# Variants of a nanobody against a Myb-like domain

The target is a Myb-like domain-containing protein from bacteria, and the sequence used here may be one domain of it. Domains of this family are small helical folds, often associated with DNA binding. The binder is a nanobody of 119 residues. Both chains are numbered sequentially from their first residue, so the nanobody numbers follow no antibody scheme.

Target sequence: MDTTSNNTMQQDQEESKRTYRHWTTLEDRKLLELRNSGMKFRHIAEQLSRTPISVEKRYRKILKGDI

Starting binder sequence: QVKLEESGGGLVQAGRSLRLSCAASEHYFSIILMGWFRQAPGKERESVAVIGWRDGITSYADSVKGRFTISRDNAKKTLYLQMNSLKPEDTAVYYCAARTAENLGYVSWGQGTQVTVSS

Predicted complex (target, then binder):
Amino acid sequence: MDTTSNNTMQQDQEESKRTYRHWTTLEDRKLLELRNSGMKFRHIAEQLSRTPISVEKRYRKILKGDI
Amino acid sequence: QVKLEESGGGLVQAGRSLRLSCAASEHYFSIILMGWFRQAPGKERESVAVIGWRDGITSYADSVKGRFTISRDNAKKTLYLQMNSLKPEDTAVYYCAARTAENLGYVSWGQGTQVTVSS
């Protein structure tokens, strides 16, 4: 019973992140700082509580001039 | 803010090449990203090519892929754009742009260099 509730909450959180959460200016700046220090996308993702795919997509979107 | 100076623009015939340069003159800034942007008459400024300064990862507009190459020289803090197979549609003012660690909230811009491609 408790395991099912936790799984549902986890899914809602992840779905919300993929569907409606935007990258903030502070997160963008942190991403750029960490990348400039040589950090891999996987480790940046851990620090920002994001997936590595989301971090890499965001970095590449910044490079495309999404300013 | 970092000071950016573009050079290499001019008038060329379609099918020919140009190479743009952009020198970053302030040595105490830590460059994170640099890129080339362009603005044609009556159009909004658009991204052409951008490079992650440390990692070398690049991004190109679809309209220039395979024809343009962005590169940089870390020691000289200089950005380049090799523009091959130029088309009249490439006519624009080309701007150099940079983001630095010291001012990540803003993009620093050069004053631009005119590229005109005639048929």
């Amino acid at each position: 019973m408790d395991t099912t509730s936790n799984n549902t909450m986890q899914q809602d959180q992840e779905e919300s992140k993929r569907t409606y959460r935007h990258w903030t200016t502070l997160e963008d700046r942190k991403l750029l700082e960490l990348r400039n220090s040589g950090m891999k996308f996987r480790h940046i993702a851990e620090q920002l509580s994001r997936t590595p795919i989301s971090v890499e997509k965001r970095y590449r979107k910044i490079l495309k001039g999404d300013i | 803010q970092v000071k950016l100076e573009e050079s290499g623009g001019g008038l060329v015939q379609a099918g020919r090449s140009l190479r743009l340069s952009c020198a970053a003159s302030e040595h105490y800034f830590s460059i994170i990203l640099m890129g080339w942007f362009r603005q044609a008459p009556g159009k909004e400024r658009e991204s052409v090519a951008v490079i992650g300064w440390r990692d070398g990862i690049t991004s190109y507009a679809d309209s220039v892929k395979g024809r343009f190459t962005i590169s940089r020289d870390n020691a000289k803090k200089t950005l380049y754009l090799q523009m091959n197979s130029l088309k009249p549609e490439d006519t624009a003012v080309y701007y150099c742009a940079a983001r630095t660690a010291e001012n990540l909230g803003y993009v620093s811009w050069g004053q631009g260099t005119q590229v005109t491609v005639s048929s």

The effects described below, like the structures, come from computation on modelled interfaces; none is measured by experiment.

The site lies on two target helices and the loop after the second. It mixes greasy and aromatic side chains (Leu32, Tyr59, Leu63) with charged ones (Arg29, Arg35, Lys64) and the polar Asn36. In the starting model, the binder's CDR1 residues Ile32 and Leu33 rest on the greasy part. Asp55 in CDR2 forms a salt bridge with target Arg35 and a hydrogen bond with target Tyr59, while Leu104 in CDR3 covers target Arg29 and Leu32. Each variant is built on the best design so far, called the running best.

## 1. Gly52Arg

Status of Gly52Arg: predicted affinity strongly diminished versus the running best, which stays unchanged. Binder Gly52, in CDR2, lies close to target Tyr59 and Leu63 but makes only slight contact with them. With arginine there, the model offers no reliable placement of the binder, so no new contacts can be read. A likely reason is size: a long, charged side chain has to fit where there was none.

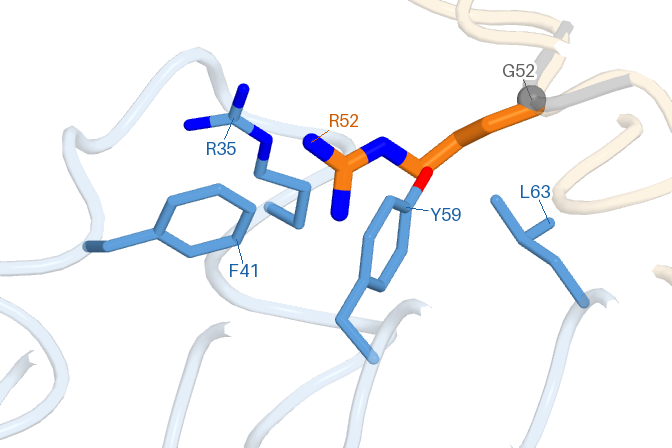
Close-up of Gly52Arg laid onto the earlier design's pose, with the old side chain in gray, the new one in orange and target residues Arg35, Phe41, Tyr59 and Leu63 in blue. Only one of the repeated predictions is pictured each time, with dashes for its possible hydrogen bonds; the description keeps to bonds found in a majority of the models.

## 2. Arg54Gly

Swapping in Arg54Gly is predicted to leave the nanobody a stronger binder of the target, and the mutation is carried forward. The CDR2 arginine side chain hydrogen-bonds to the backbone of target Asn36 and lies against target Gly38. Glycine keeps only a light touch on Asn36, and binder Leu33 loses its contact with target Tyr59. The contacts alone therefore do not explain the gain. One possible reason is that a flexible, charged side chain no longer has to be held in place.

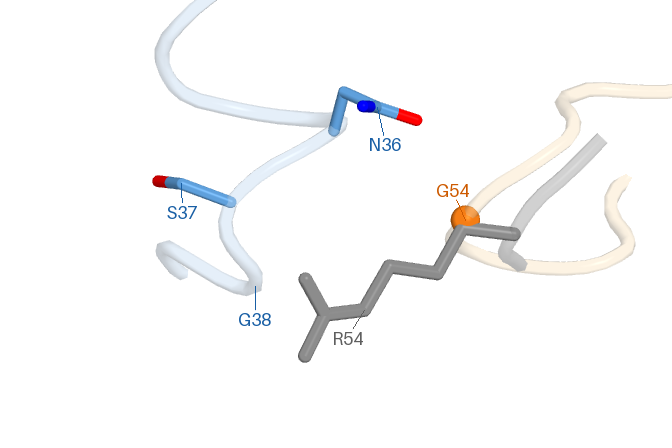
Close-up of Arg54Gly with target residues Asn36, Ser37 and Gly38.

## 3. Asp55Phe + Ala101Ile

In my view, Asp55Phe + Ala101Ile is a heavy predicted loss for binding, and neither mutation is kept. Before the change, binder Asp55 holds target Arg35 through a salt bridge and target Tyr59 through a hydrogen bond, while Ala101 in CDR3 has no steady target contact. The altered binder cannot be placed with confidence. Phenylalanine has no charge to offer Arg35, which probably matters, but the pair does not show how much each mutation contributes.

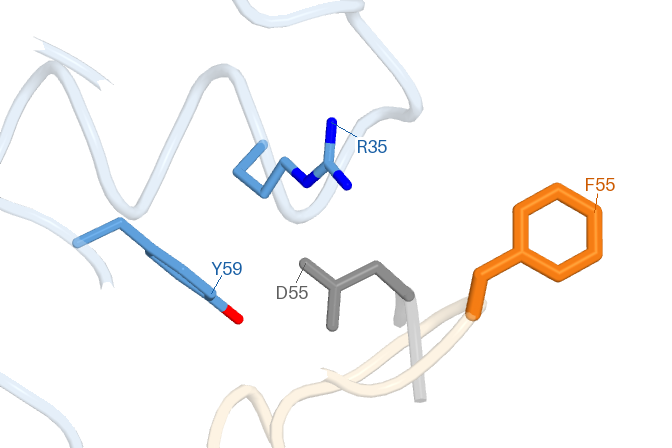
Close-up of Asp55Phe with target residues Arg35 and Tyr59.

## 4. Ile32His

The predicted affinity of the Ile32His variant for the target decreases, though not drastically, and the running best stands. Binder Ile32, in CDR1, covers target Leu32 and Asn36. Histidine still reaches both and adds contact with target Glu33, so the loss does not come from missing contacts. More likely, the polar ring is a poorer partner for the greasy Leu32 than isoleucine is.

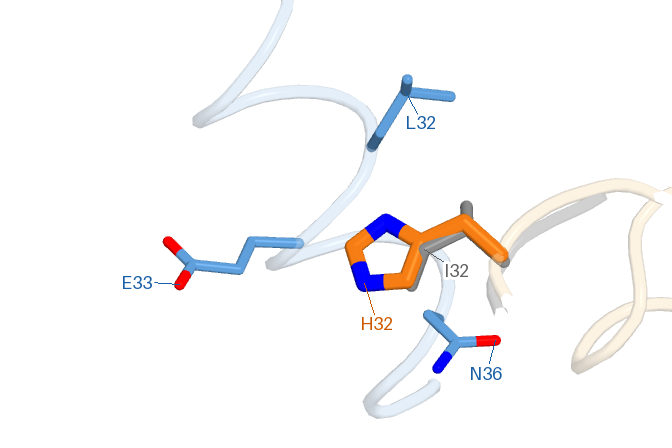
Close-up of Ile32His with target residues Leu32, Glu33 and Asn36.

## 5. Ile32Val + Tyr106Phe

Compared with the running best, Ile32Val + Tyr106Phe is predicted to enhance affinity for the target, and both mutations are carried forward. Val32 keeps the contacts of isoleucine with target Leu32 and Asn36. Position 106, in CDR3, has no steady target contact with either side chain. Nearby, the backbone of binder Ile31 gains a hydrogen bond to target Asn36, which may contribute to the improvement. The two mutations are not tested apart, so neither can claim it.

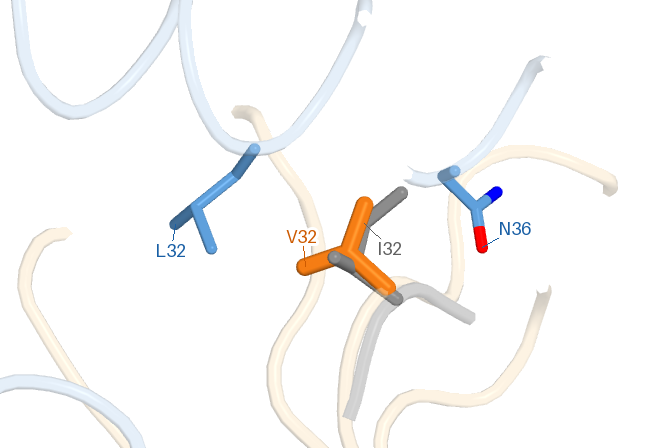
Close-up of Ile32Val with target residues Leu32 and Asn36.

## 6. Val50Ile + Ile57Leu + Ala101Thr

Change: Val50Ile + Ile57Leu + Ala101Thr. Predicted effect on the binder's hold on the target: neither tighter nor looser, so the running best is retained without them. Ile50 still meets target Leu63, and Thr101 still meets target Glu33. Leu57 keeps target Tyr59 but gives up Phe41 and Leu63, and binder Leu33 also loses Leu63. In return, the side chains of binder Ser47 and Arg99 hydrogen-bond to the backbones of target Lys64 and Ile67. These gains and losses may simply cancel.

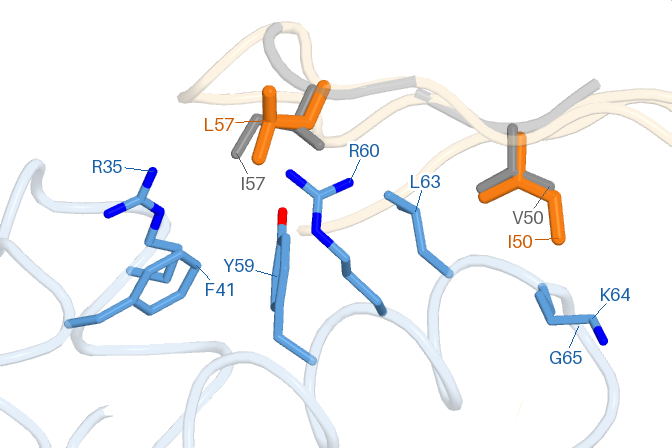
Close-up of Ile57Leu and Val50Ile with target residues Arg35, Phe41, Tyr59, Arg60, Leu63, Lys64 and Gly65.

## 7. Ile31Leu + Ile57Gln

Status of Ile31Leu + Ile57Gln: predicted affinity sharply diminished versus the running best, which is left as it was. Leu31 keeps the backbone hydrogen bond to target Asn36. Gln57 stays on target Tyr59 but loses Phe41 and Leu63, and binder Leu33 loses Leu63 too. Leucine at position 57 showed the same losses without a predicted penalty, so glutamine's polarity is a plausible culprit. The accompanying change at position 31 keeps this from being certain.

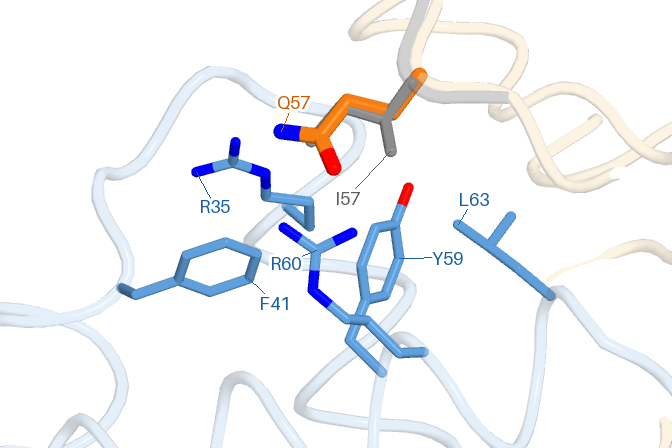
Close-up of Ile57Gln with target residues Arg35, Phe41, Tyr59, Arg60 and Leu63.

## 8. Ile31Gln + Val50Ile + Arg99Glu

Swapping in Ile31Gln + Val50Ile + Arg99Glu is predicted to leave a much weaker binder of the target, and none of the three is adopted. In the running best, the backbone of Ile31 bonds to target Asn36, Val50 meets target Leu63, and Arg99 in CDR3 lies on target Leu32. No trustworthy pose emerges for the variant. Val50Ile has already appeared in a combination without predicted harm. The charge reversal at position 99 may be to blame, but Ile31Gln is an equally open possibility.

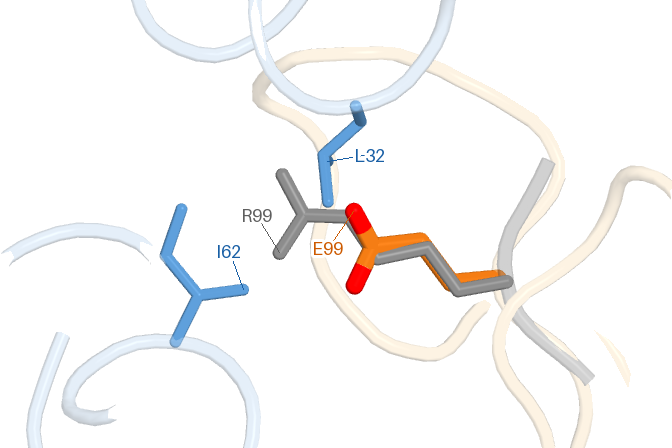
Close-up of Arg99Glu laid onto the earlier design's pose, with target residues Leu32 and Ile62.

## 9. Gly52Ile

In my view, Gly52Ile is a severe predicted loss for binding, and glycine remains in the running best. It sits beside target Tyr59 and Leu63, touching them only lightly. Again the model cannot settle on a placement. Isoleucine is uncharged and greasy, unlike the arginine tried here before, yet the outcome is equally poor. What the two share is bulk, which suggests that there is little room at this position.

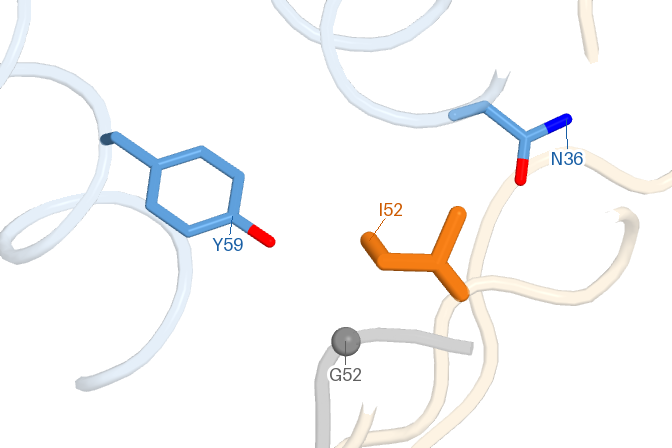
Close-up of Gly52Ile with target residues Asn36 and Tyr59.

## 10. Asp55Asn

The predicted affinity of the Asp55Asn variant for the target decreases greatly, and aspartate stays. Asparagine is nearly the same size and keeps a hydrogen bond to target Tyr59. Its side chain also bonds to the backbone of target Arg35, but the salt bridge with that residue is gone. Elsewhere, binder Ala101 gains contact with target Arg29, while Leu104 loses target Thr25. Since this is a single mutation, the lost negative charge is the likeliest reason.

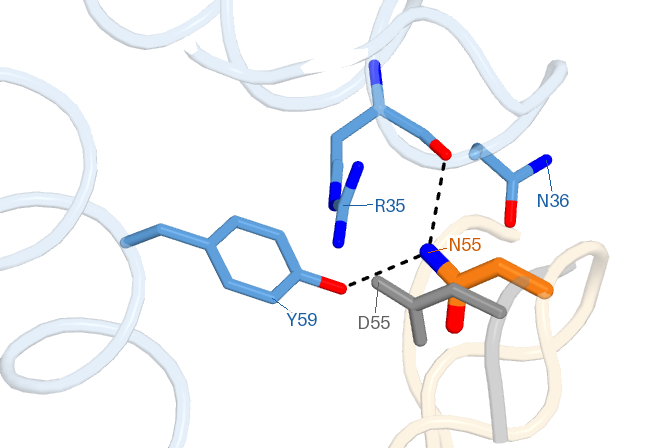
Close-up of Asp55Asn with target residues Arg35, Asn36 and Tyr59.

## 11. Asp55Ile + Ser59Met

Compared with the running best, Asp55Ile + Ser59Met is predicted to reduce affinity for the target by a wide margin, and both mutations are dropped. Asp55 pairs with target Arg35 and Tyr59 as before, and Ser59, also in CDR2, rests on target Leu63. The variant's position on the target is too uncertain to interpret. Isoleucine cannot replace the charge of aspartate, which fits the loss, although the part played by Ser59Met remains unknown.

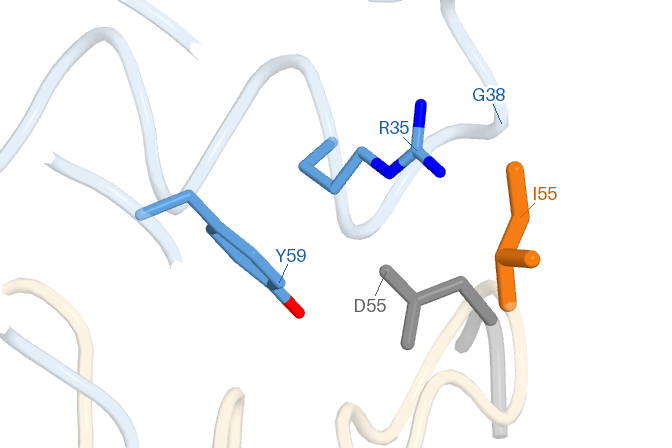
Close-up of Asp55Ile with target residues Arg35, Gly38 and Tyr59.

## 12. Leu33Ala

Change: Leu33Ala. Predicted effect on the binder's hold on the target: much looser, so leucine is retained. Binder Leu33, in CDR1, covers target Leu32 and Leu63; alanine only grazes Leu63, and binder Ser59 loses Leu63 as well. Two hydrogen bonds appear, from the Arg99 side chain to the backbone of target Ile67 and from the Glu102 backbone to target Arg29. They do not make up for the change, probably because too much greasy surface is lost.

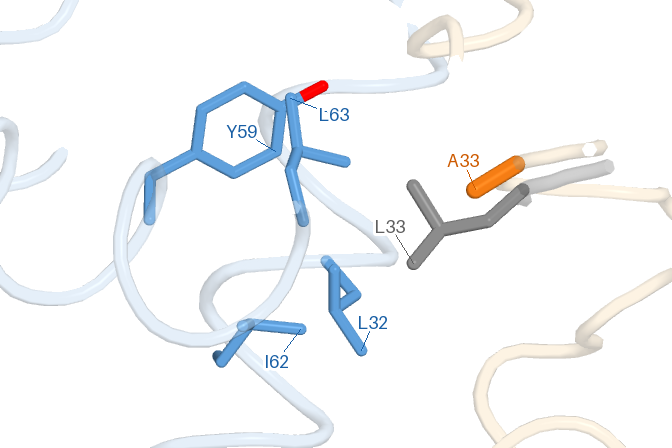
Close-up of Leu33Ala with target residues Leu32, Tyr59, Ile62 and Leu63.

## 13. Val32Ala + Val50Tyr

Status of Val32Ala + Val50Tyr: predicted affinity markedly diminished versus the running best, which keeps both valines. Val32 covers target Leu32 and Asn36, and Val50 meets target Leu63. No dependable pose is available for the variant. Alanine offers less greasy surface and tyrosine demands more space, so either could be responsible; the data do not separate them.

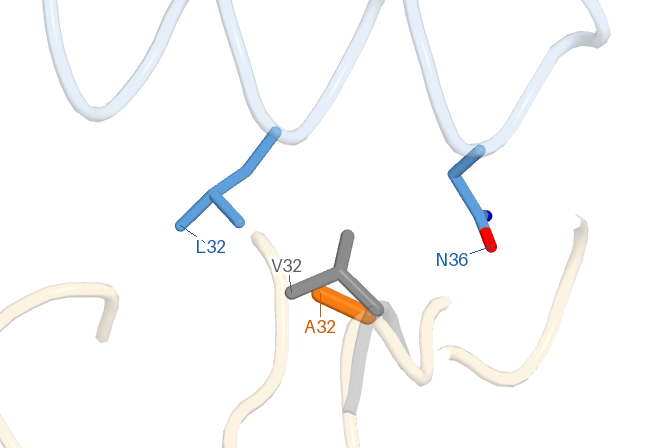
Close-up of Val32Ala laid onto the earlier design's pose, with target residues Leu32 and Asn36.

## 14. Ile57Lys + Ala101Ser

Swapping in Ile57Lys + Ala101Ser is predicted to leave a far weaker binder of the target, and neither mutation is kept. The whole binder shifts on the target. Lys57 still touches target Tyr59 but loses Phe41 and Leu63, and it now sits near target Arg35 and Arg60. Ser101 has only slight contact with target Glu33. Repulsion between like charges around position 57 is a reasonable explanation, with the share of Ala101Ser unresolved.

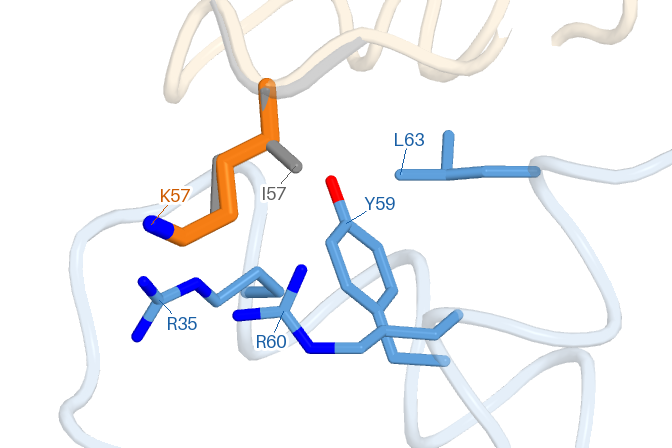
Close-up of Ile57Lys, with the old binder laid onto the new pose and target residues Arg35, Tyr59, Arg60 and Leu63.

## 15. Phe29Leu

In my view, Phe29Leu is a non-event for predicted binding, and the running best continues with phenylalanine. Position 29 belongs to CDR1 but has no steady contact with the target, whichever side chain it carries. Exchanging one greasy residue for another away from the interface would be expected to matter little.

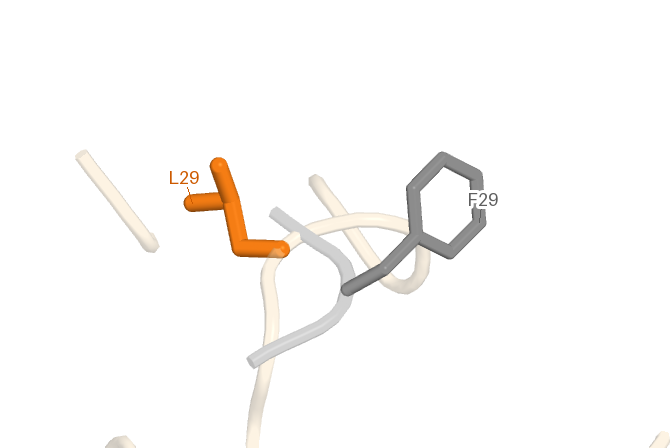
Close-up of Phe29Leu, where no target residue is close enough to be drawn.

## 16. Ser59Asn + Ala101Lys + Leu104Tyr

The predicted affinity of the Ser59Asn + Ala101Lys + Leu104Tyr variant for the target increases, and all three mutations are carried forward. Asn59 keeps target Leu63 and adds Lys64. Lys101 lies on target Glu33, as alanine did, but brings an opposite charge, which may help. Tyr104 retains contact with target Thr25. The side chains of Ser47 and Arg99 also bond to the backbones of target Lys64 and Ile67. The three mutations arrive together, so the gain belongs to the set.

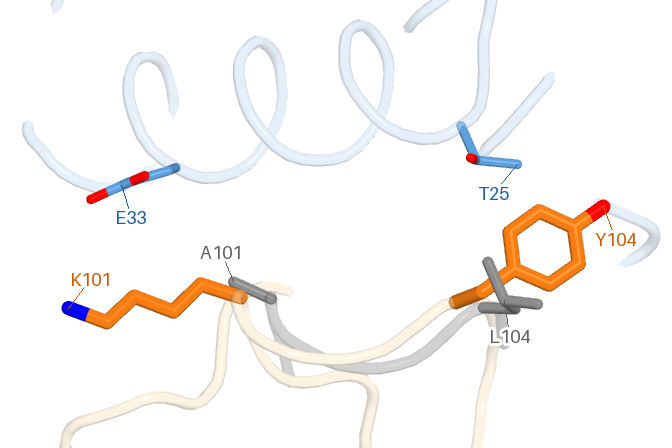
Close-up of Ala101Lys and Leu104Tyr with target residues Thr25 and Glu33.

## 17. Phe106Trp

Compared with the running best, Phe106Trp is predicted to enhance affinity for the target, and tryptophan is carried forward. Phenylalanine only brushes target Gly65; tryptophan brushes both Gly65 and Ile67. Binder Leu33 also regains target Tyr59, and Tyr104 gains a hydrogen bond to target Asp28. The larger aromatic surface may favor this edge of the site, though its direct contacts remain light.

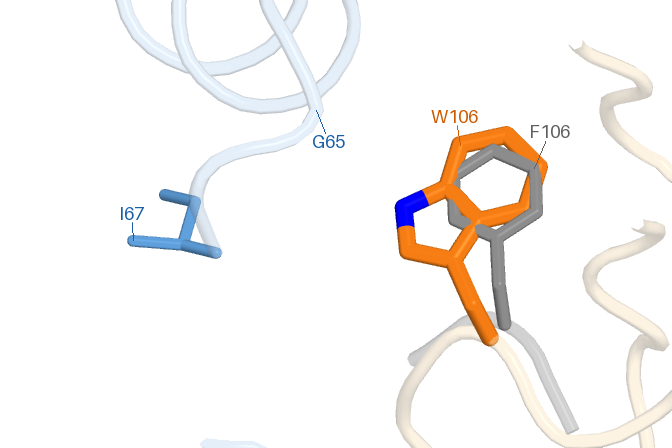
Close-up of Phe106Trp with target residues Gly65 and Ile67.

## 18. Val32Gly + Leu33Phe + Arg99Tyr

Change: Val32Gly + Leu33Phe + Arg99Tyr. Predicted effect on the binder's hold on the target: much looser, so the running best stands. Val32 covers target Leu32 and Asn36, Leu33 covers Leu32, Tyr59 and Leu63, and Arg99 lies on Leu32 while its side chain bonds to the backbone of Ile67. The model finds no convincing arrangement for the variant. Glycine removes a greasy side chain, a plausible weakness, but the three effects cannot be told apart.

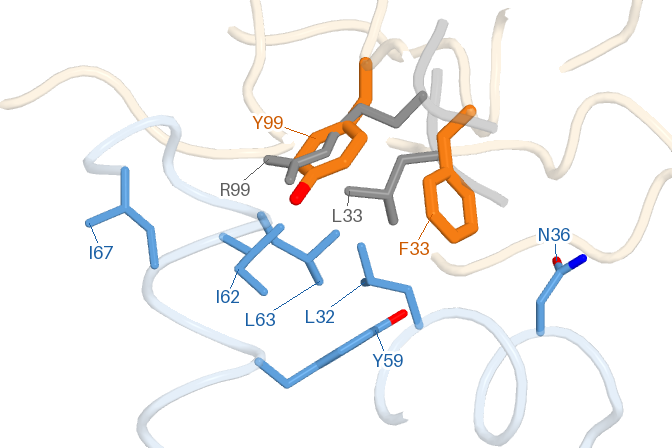
Close-up of Leu33Phe and Arg99Tyr with target residues Leu32, Asn36, Tyr59, Ile62, Leu63 and Ile67.

## The best design

The best design is the one reached with Phe106Trp. Relative to the start it carries Ile32Val, Arg54Gly, Ser59Asn, Ala101Lys, Leu104Tyr and Tyr106Trp, and it is predicted to bind far more strongly.

Final binder sequence: QVKLEESGGGLVQAGRSLRLSCAASEHYFSIVLMGWFRQAPGKERESVAVIGWGDGITNYADSVKGRFTISRDNAKKTLYLQMNSLKPEDTAVYYCAARTKENYGWVSWGQGTQVTVSS

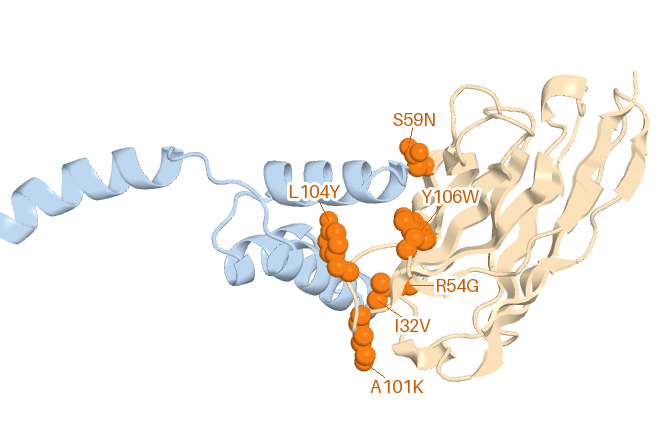
The whole final complex, with the target in pale blue, the binder in pale orange and the side chains that differ from the start as orange spheres.

## What this target wants from a binder

The predictions favor a greasy center flanked by well-placed charge. In CDR1, position 33 needs leucine to cover target Leu32, Tyr59 and Leu63; alanine alone costs a great deal. Position 32 suits a compact greasy side chain, with valine in the best design and histidine weaker than isoleucine. The backbone of Ile31 adds a hydrogen bond to target Asn36.

In CDR2, position 55 needs the negative charge of aspartate facing target Arg35, since even the close mimic asparagine is predicted to do much worse. Position 52 should stay glycine, and position 54 favors glycine over arginine. Position 57 appears to want a greasy residue: leucine is tolerated in a neutral combination, whereas glutamine and lysine occur only in losing ones. Valine serves at position 50, and isoleucine may do as well.

In CDR3, Lys101 beside target Glu33 and Tyr104 beside Thr25 and Asp28 belong to a favorable set with Asn59, whose separate merits are untested. Tryptophan at position 106 is favored over phenylalanine. Arg99 contacts Leu32 and the backbone of Ile67; its replacements fail only in company, so its importance is likely but unproven.

The predictions therefore advise against bulk at position 52, loss of charge at position 55 and loss of greasy surface at position 33. They also urge caution with polar or positively charged side chains at position 57.